Mutating a minibinder against a bacterial NUDIX hydrolase

A protein surface that mixes small nonpolar side chains, exposed backbone and acidic groups poses a chemical problem. A binder has to cover the greasy parts while replacing the hydrogen bonds that the polar parts would otherwise make with water. The target here, a NUDIX hydrolase from Gammaproteobacteria, offered such a surface to a 74-residue minibinder. Every structure and outcome below was computed, and none was tested by experiment.

Target sequence: MKAIRAKSVCLFRNQGKVLLAECFDPAKNEKYLSPVGGGIEFGERSADAAVREVKEELNAEVHNLKLLDIDENLFFYNGRECHEIVFIYEADFKDESFYQKGMISGAESNGDQFEARWYEVERLTCSGVSVYPGGVLAVL

Starting binder: MSELIEIYRELRRQNPEELLRRLREAAESGEYPEVAAEIYRAVEAVADRNASQARAIAKYLLRKRFGLSRRDGV

Backbone model:
């Protein structure tokens, strides 16, 4: 059964760089990049979802949360049609040490491990590496 | 300038093929051919698999190269 999904993601910026998680689509055999975030739960506001996902996935507290855009994202993933409404937030880490790390380890709610890294935005524009949701670079 | 600014204002409605055609034309005969060529190459790198990212790259680069506001695009 096809459904429209609502998600919140959170962007962290540092001197022309943005924090993105490294992901892999096994059906396409393709690496892609995505901000930290996840599904909005029933009854949950999108801003609260962004904070919750960052706490769950990075064990990080944030402040200065600001909504940058709402992106409608239609794509294929793992052989299925996907339709997402994505709230794109920015925020700051309360713990400044996150800005000093070259790689930040995270875990999704299902326990899957991932690594997030600081990517130079200008280099991403010419890299050919997919970023999802596709509208992320437009807000930076 | 008017050609690239027109592209920027219409980005939400552009499919990647038309966007690439307009950028190529701007690179060949436009006011800022080096900027248009830069944007063409960046868009081309993802255009066949991520239309939203193609438009986002164009929006980002046009905005940054010409000092445009996010609100200038429709």

At the outset, the binder's fourth helix lay across the target's Thr125, Leu137 and Ala138, with its third helix and the connecting loop near the target's Gly128. Each candidate carried mutations in the binder and was compared with the parent sequence, the best design up to that point.

Candidate 1. Consider tyrosine 60 to valine with arginine 63 to proline. Predicted affinity fell sharply, and no reliable complex emerged. In the fourth helix, Tyr60 had covered the target's Val121, Thr125 and Leu140 and hydrogen bonded to its Glu122, while Arg63 had bonded to the backbone of its Ala138. Valine is short and has no hydroxyl, and proline disrupts helices, so either could have been responsible.

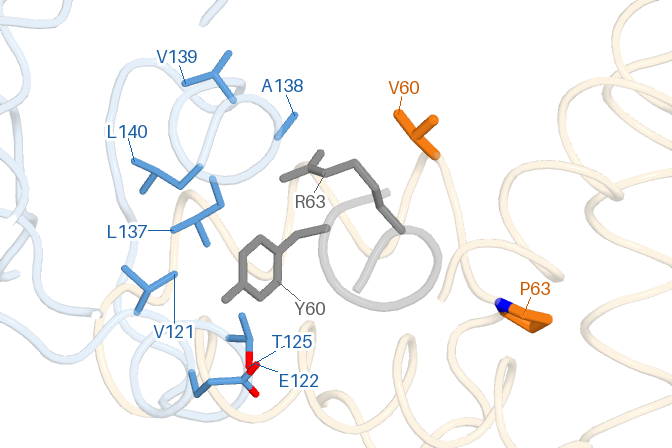
Tyrosine 60 to valine and arginine 63 to proline, laid onto the parent's pose near the target's Glu122, Thr125 and Ala138, with old side chains gray, new ones orange and target residues blue. Each close-up shows one of several predicted models, with close polar atoms joined by dashes; only those that persist from model to model count as bonds in the text.

Candidate 2. The short version for serine 52 to glycine: likely much worse binding. Ser52, early in the fourth helix, had rested against the target's Gly134, and the mutant could not be placed with confidence. Glycine offers no side chain for contact and may also have loosened the helix.

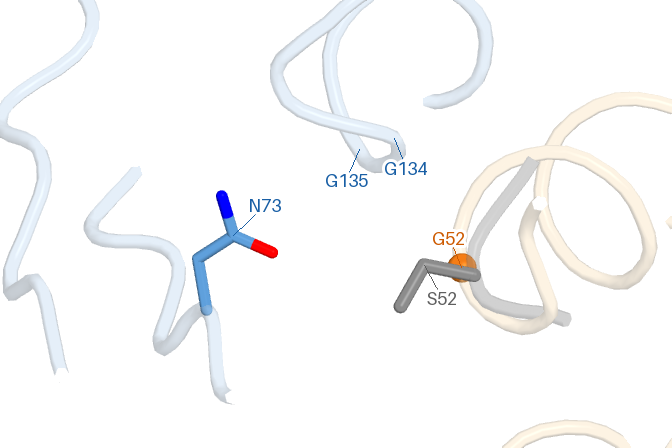
Serine 52 to glycine beside the target's Asn73, Gly134 and Gly135.

Candidate 3. Alanine 42 to serine with glutamine 53 to leucine gave a large predicted loss of affinity, leaving the binding mode uncertain. Ala42, in the third helix, had only grazed the target's Thr125 and Cys126. Gln53, in the fourth, had hydrogen bonded to the backbone of the target's Val129 and Val131, which a leucine side chain cannot do. That made it the likelier cause, though this pair could not settle the matter.

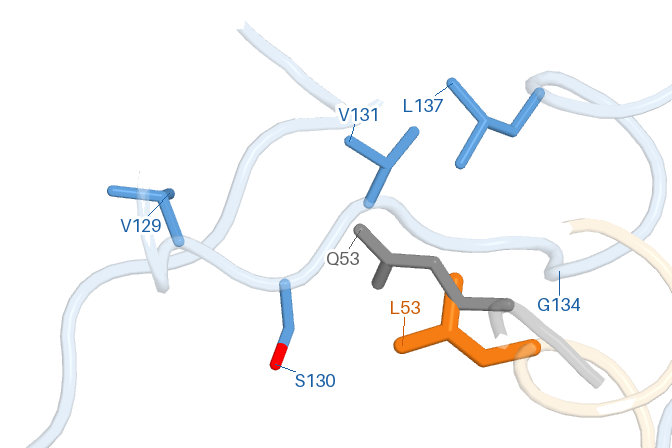
Glutamine 53 to leucine beside the target's Val129, Ser130 and Val131.

Candidate 4. In the calculations, serine 52 to glutamine appeared to boost binding. The longer side chain kept the contact with the target's Gly134, added its Gly135 and reached its Asp71 with a hydrogen bond. That reach apparently outweighed the loss of a bond between the binder's Asn50 and the backbone of the target's Val131. This candidate became the parent sequence.

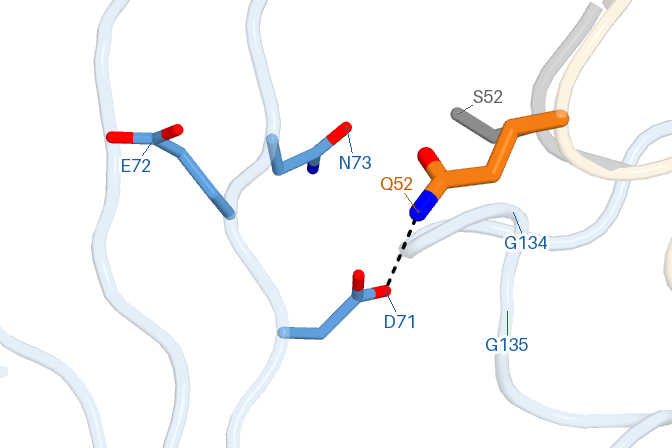
Serine 52 to glutamine beside the target's Asp71, Gly134 and Gly135.

Candidate 5. Alanine 42 to phenylalanine with arginine 65 to glutamate was predicted to impair binding severely, and no dependable arrangement was found. The first mutation put a large ring where a methyl group had skimmed the target's Thr125 and Cys126. The second reversed the charge of a fourth-helix residue that had formed a salt bridge with the target's Glu122. Crowding and repulsion were both plausible.

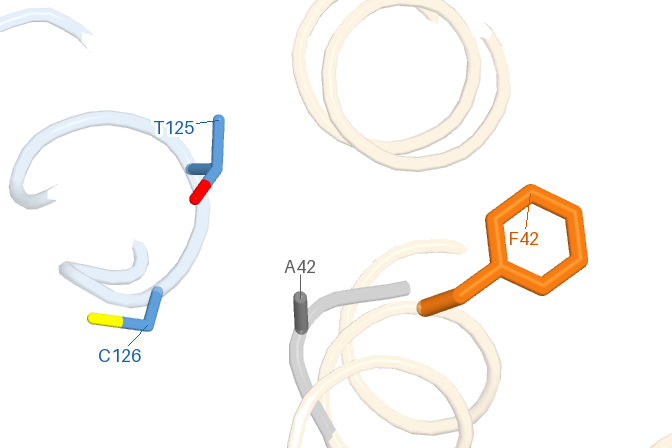
Alanine 42 to phenylalanine, laid onto the parent's pose beside the target's Thr125 and Cys126.

Candidate 6. Consider alanine 56 to glycine. Relative to the parent, modelled affinity was greatly lowered. Ala56, in the fourth helix, had nestled against the target's Gly135, Leu137 and Ala138, whereas glycine only brushed the last two. The binder's Gln52 also lost touch with the target's Gly135, and Gln53 with its Gly134. The small methyl group seemed to fill a snug space and help seat its neighbours.

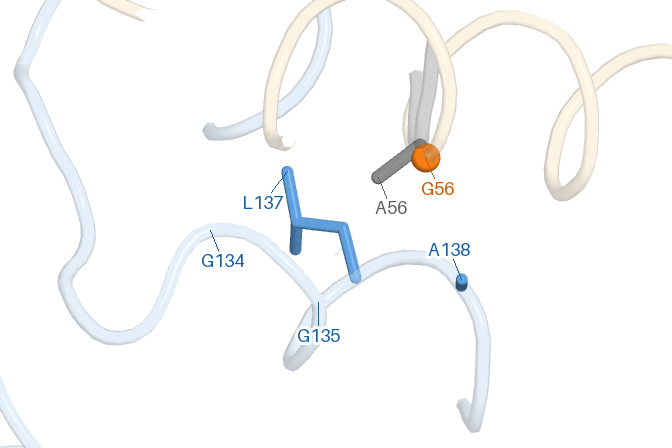
Alanine 56 to glycine beside the target's Gly135, Leu137 and Ala138.

Candidate 7. The short version for alanine 42 to asparagine: likely worse binding. Asn42 pressed more closely on the target's Thr125 and Cys126 and bonded to the Cys126 backbone, and the binder's Asn50 regained contacts with the target's Val131 and Tyr132. However, the binder's Arg49 lost its bond to the target's Ser130, and Leu61 came away from its Thr125. The local gain seemed to cost fit elsewhere.

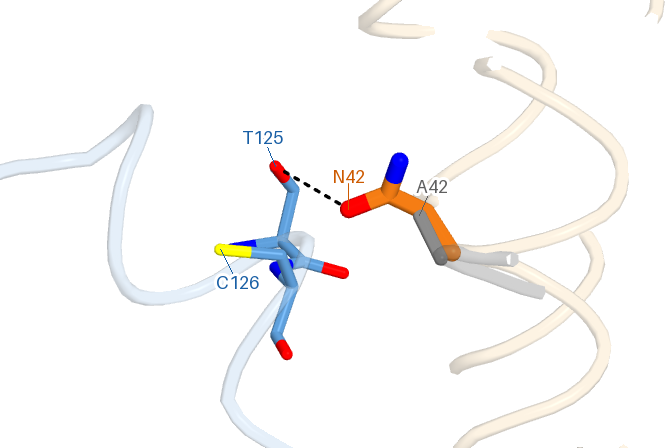
Alanine 42 to asparagine beside the target's Thr125 and Cys126.

Candidate 8. Glutamine 52 to serine with tyrosine 60 to phenylalanine brought a steep drop in predicted affinity and no trustworthy complex. These mutations removed the groups that had hydrogen bonded to the target's Asp71 and Glu122, respectively. The starting design had formed an interface with Ser52 and differed from this candidate only at position 60, which suggested that the tyrosine hydroxyl mattered.

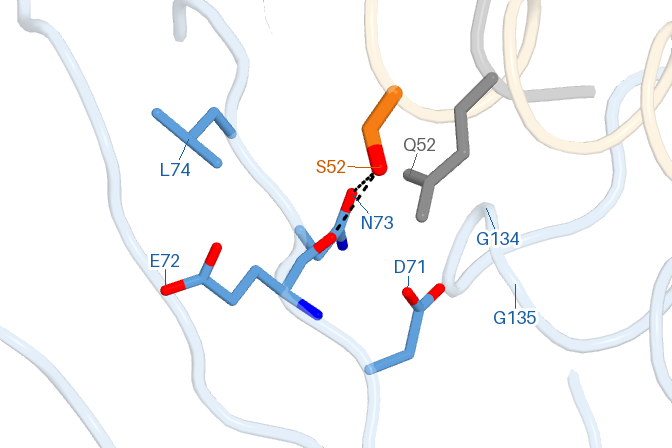
Glutamine 52 to serine beside the target's Asp71, Gly134 and Gly135.

Candidate 9. Leucine 61 to threonine appeared, by computation, to compromise binding badly. Leu61 had leaned from the fourth helix onto the target's Thr125, and the mutant found no convincing position. Threonine is shorter, more polar and less suited to a helix, so it probably could not supply the same nonpolar cover.

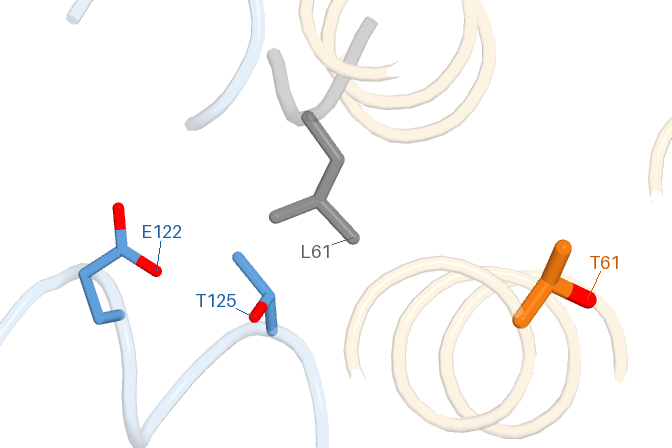
Leucine 61 to threonine, laid onto the parent's pose beside the target's Glu122 and Thr125.

Candidate 10. Alanine 45 to leucine with lysine 59 to alanine was expected to improve binding. In the third helix, Ala45 had scarcely reached the target's Gly128, while leucine lay against both that residue and its Cys126. In the fourth, Lys59 had only grazed the target's Ala138, and alanine made no lasting contact. The binder's Asn50 and Arg70 regained bonds to the backbone of the target's Val131 and Leu68, respectively. The added nonpolar contact was an attractive explanation, but neither mutation was tried alone. Both passed into the new parent sequence.

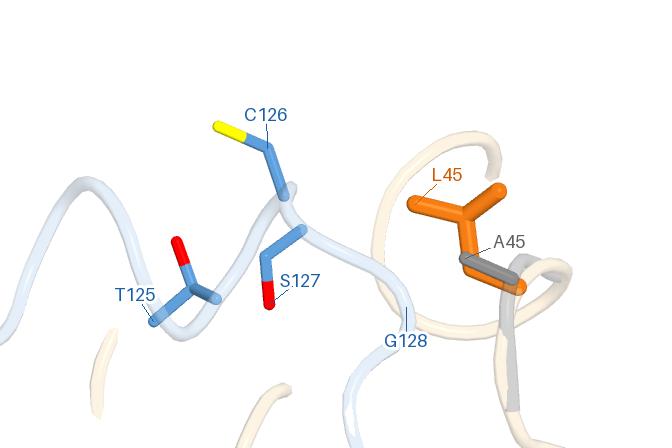
Alanine 45 to leucine beside the target's Cys126 and Gly128.

Candidate 11. Consider alanine 42 to asparagine on this new parent. Predicted affinity was lowered again. Where alanine had just brushed the target's Thr125, asparagine sat against its Thr125 and Cys126, this time without the backbone bond. The binder's Leu61 once more lost contact with Thr125, suggesting that the two binder positions competed for that patch of the target.

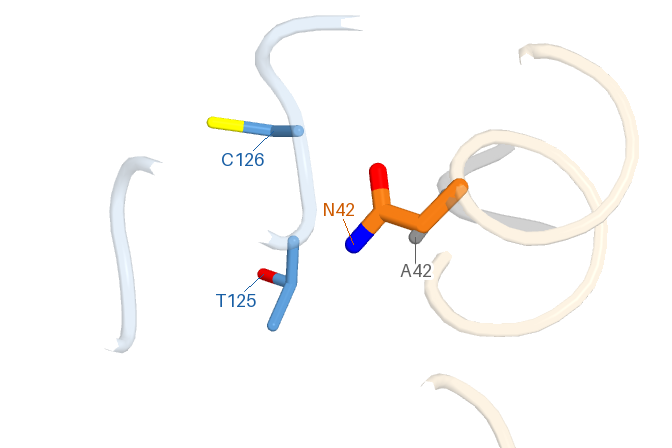
Alanine 42 to asparagine next to the target's Thr125 and Cys126.

Candidate 12. The short version for isoleucine 57 to tryptophan with arginine 63 to histidine: likely far worse binding, with no well-defined complex. Ile57, in the fourth helix, had fitted against the target's Thr125 and Leu137, where an indole ring may have been too bulky. Histidine may equally have fallen short of the target's Ala138 backbone, which Arg63 had reached. The effects could not be separated.

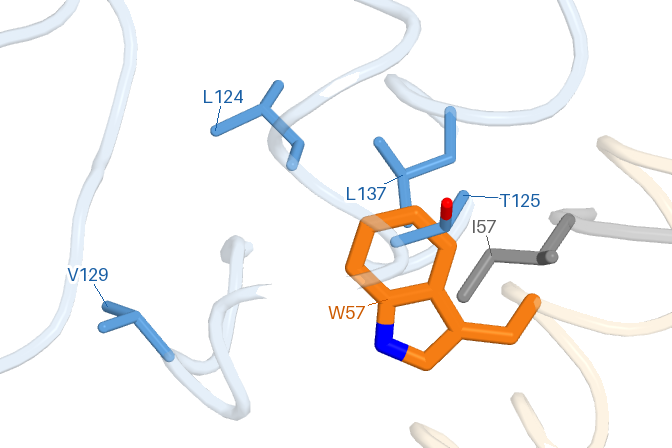
Isoleucine 57 to tryptophan beside the target's Thr125, Val129 and Leu137.

Candidate 13. Glutamine 53 to glutamate led to a large predicted loss of affinity and an unresolved binding mode. The two side chains have nearly the same shape, but glutamine's amide can both donate and accept hydrogen bonds, while a carboxylate only accepts. The mutation probably broke the pairing with the backbone of the target's Val129 and Val131 and forced a charge into a close-fitting spot.

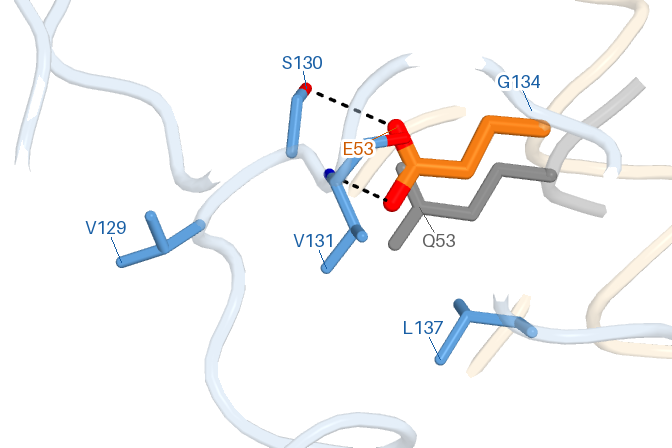
Glutamine 53 to glutamate beside the target's Val129, Ser130 and Val131.

Candidate 14. In the model, leucine 61 to arginine appeared to weaken binding greatly. Although the target's Glu122 lay nearby, no credible complex formed to show a salt bridge. As with threonine, a polar side chain seemed a poor substitute for leucine against the target's Thr125.

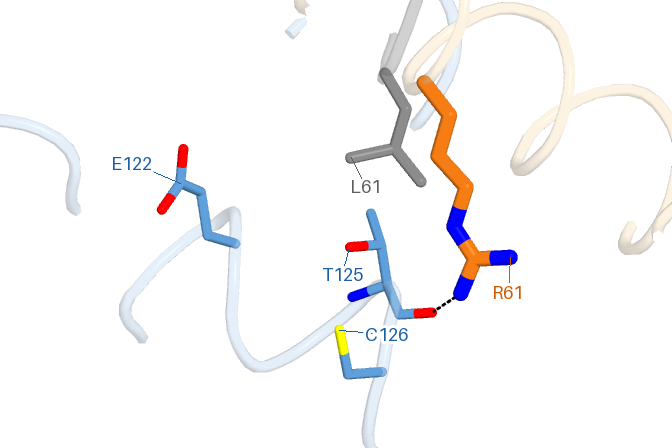
Leucine 61 to arginine beside the target's Glu122, Thr125 and Cys126.

Candidate 15. Glutamine 53 to leucine, this time alone, was predicted to impair binding heavily, and the binder again had no secure placement. This mutation could thus have accounted for candidate 3 by itself. With neither a nonpolar nor an acidic replacement tolerated, the amide's bonds to the backbone of the target's Val129 and Val131 looked central to the interface.

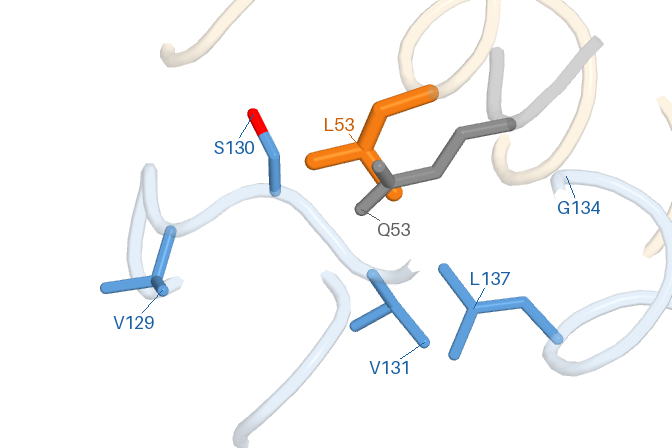
Glutamine 53 to leucine near the target's Val129, Val131 and Leu137.

Candidate 16. Consider asparagine 50 to arginine with arginine 63 to lysine. Computed affinity was much reduced, and the complex became uncertain. Asn50, in the loop, had bonded to the backbone of the target's Val131 and touched its Tyr132, a space that may not have suited a long cation. Lysine kept the charge at position 63 but lacked the guanidinium group, which may have been needed at the target's Ala138 backbone. Either could have explained the result.

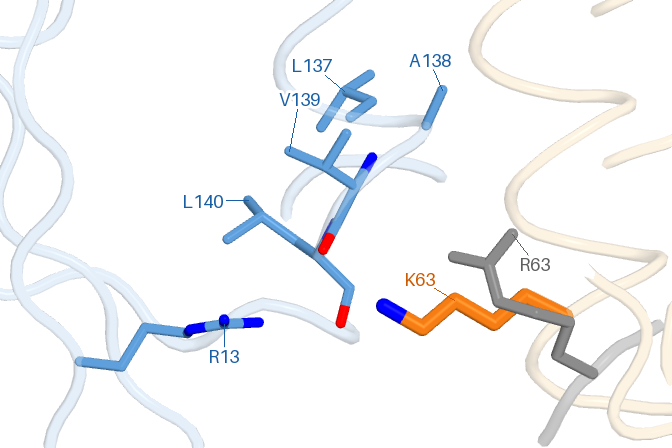
Arginine 63 to lysine beside the target's Ala138, Val139 and Leu140.

Candidate 17. The short version for phenylalanine 66 to leucine: likely better binding. Neither side chain at this fourth-helix position touched the target consistently. The binder's Ala59 gained contact with the target's Ala138, while Asn50 lost its bond to the target's Val131. These contacts did not clearly explain the gain, which may have come from a shift within the binder. This candidate became the parent sequence.

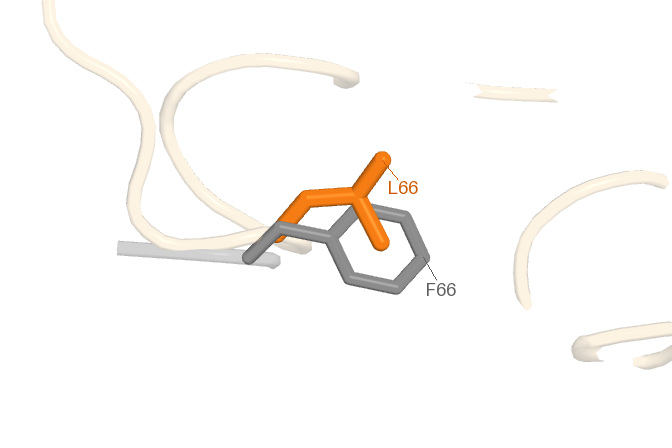
Phenylalanine 66 to leucine, with no target residue near enough to be drawn.

Candidate 18. Leucine 61 to tryptophan gave a predicted loss of affinity. The indole kept contact with the target's Thr125, hydrogen bonded to it and extended to its Glu122. That glutamate gained a salt bridge with the binder's Lys64 but lost its links to Tyr60 and Arg65, and the binder's Ala59 left the target's Ala138. A large, mostly nonpolar ring preserved the complex, unlike threonine or arginine, but seemed to disturb its neighbours.

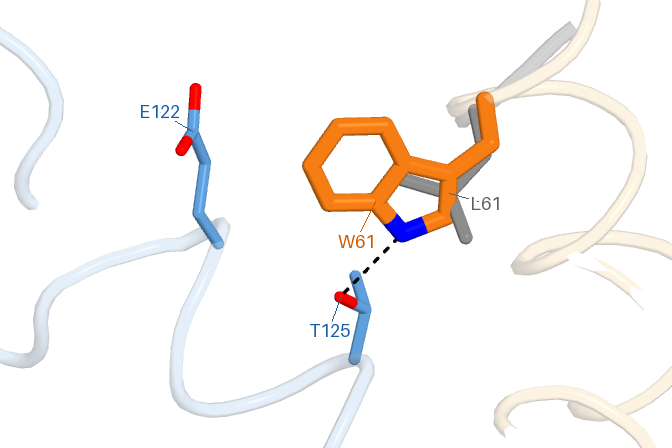
Leucine 61 to tryptophan beside the target's Glu122 and Thr125.

Candidate 19. Alanine 42 to asparagine with arginine 55 to lysine appeared to compromise binding severely in the calculations, and no reliable complex remained. Ala42 had lightly touched the target's Thr125, and Arg55, in the fourth helix, had made no persistent target contact. Asn42 alone had been unfavorable on earlier parents, but the contacts did not explain why this loss was so much larger.

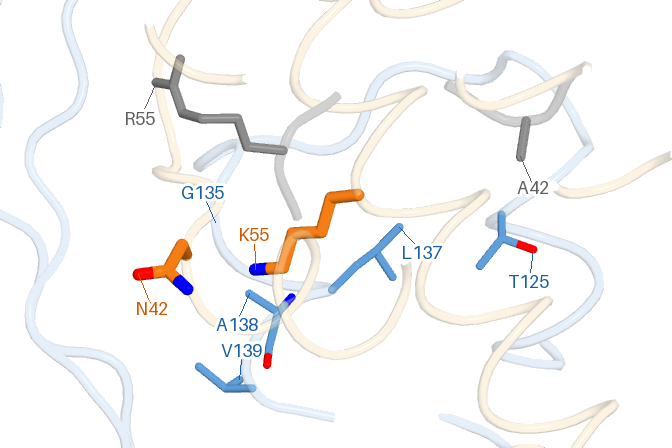
Alanine 42 to asparagine and arginine 55 to lysine, laid onto the parent's pose near the target's Thr125, Leu137 and Ala138.

The best design overall was candidate 17, which carried alanine 45 to leucine, serine 52 to glutamine, lysine 59 to alanine and phenylalanine 66 to leucine. It was predicted to bind far better than the starting design, through a confidently modelled interface.

Final binder: MSELIEIYRELRRQNPEELLRRLREAAESGEYPEVAAEIYRAVELVADRNAQQARAIAAYLLRKRLGLSRRDGV

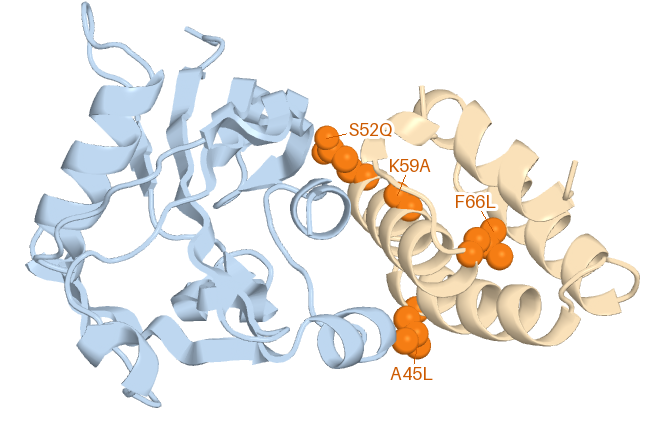
The whole final complex, with the target pale blue, the binder pale orange and the side chains that differ from the start shown as orange spheres.

The predictions favored a fourth helix that paired close nonpolar fit with well-placed hydrogen bonds. They favored glutamine at binder position 53 for the backbone of the target's Val129 and Val131, and at 52 for its Asp71 and, in the final complex, its Glu72 backbone. Small Ala56 and aliphatic Ile57 and Leu61 covered the target's Thr125, Leu137 and Ala138. Tyr60 supplied both a ring for packing and a hydroxyl for the target's Glu122. Arg63 and Arg65 engaged the target's Ala138 backbone and Glu122, respectively, although neither was mutated alone. In the third helix, the preferred design had a small alanine at 42 and a leucine at 45 against the target's Cys126 and Gly128, the latter favored only in combination with Ala59. Leucine at 66 apparently helped indirectly.

The predictions disfavored glycine at 52 or 56, an acidic or nonpolar replacement at 53, polar or oversized residues at 61, and asparagine at 42. New contacts at the mutated position were not enough when they came at the expense of established ones nearby.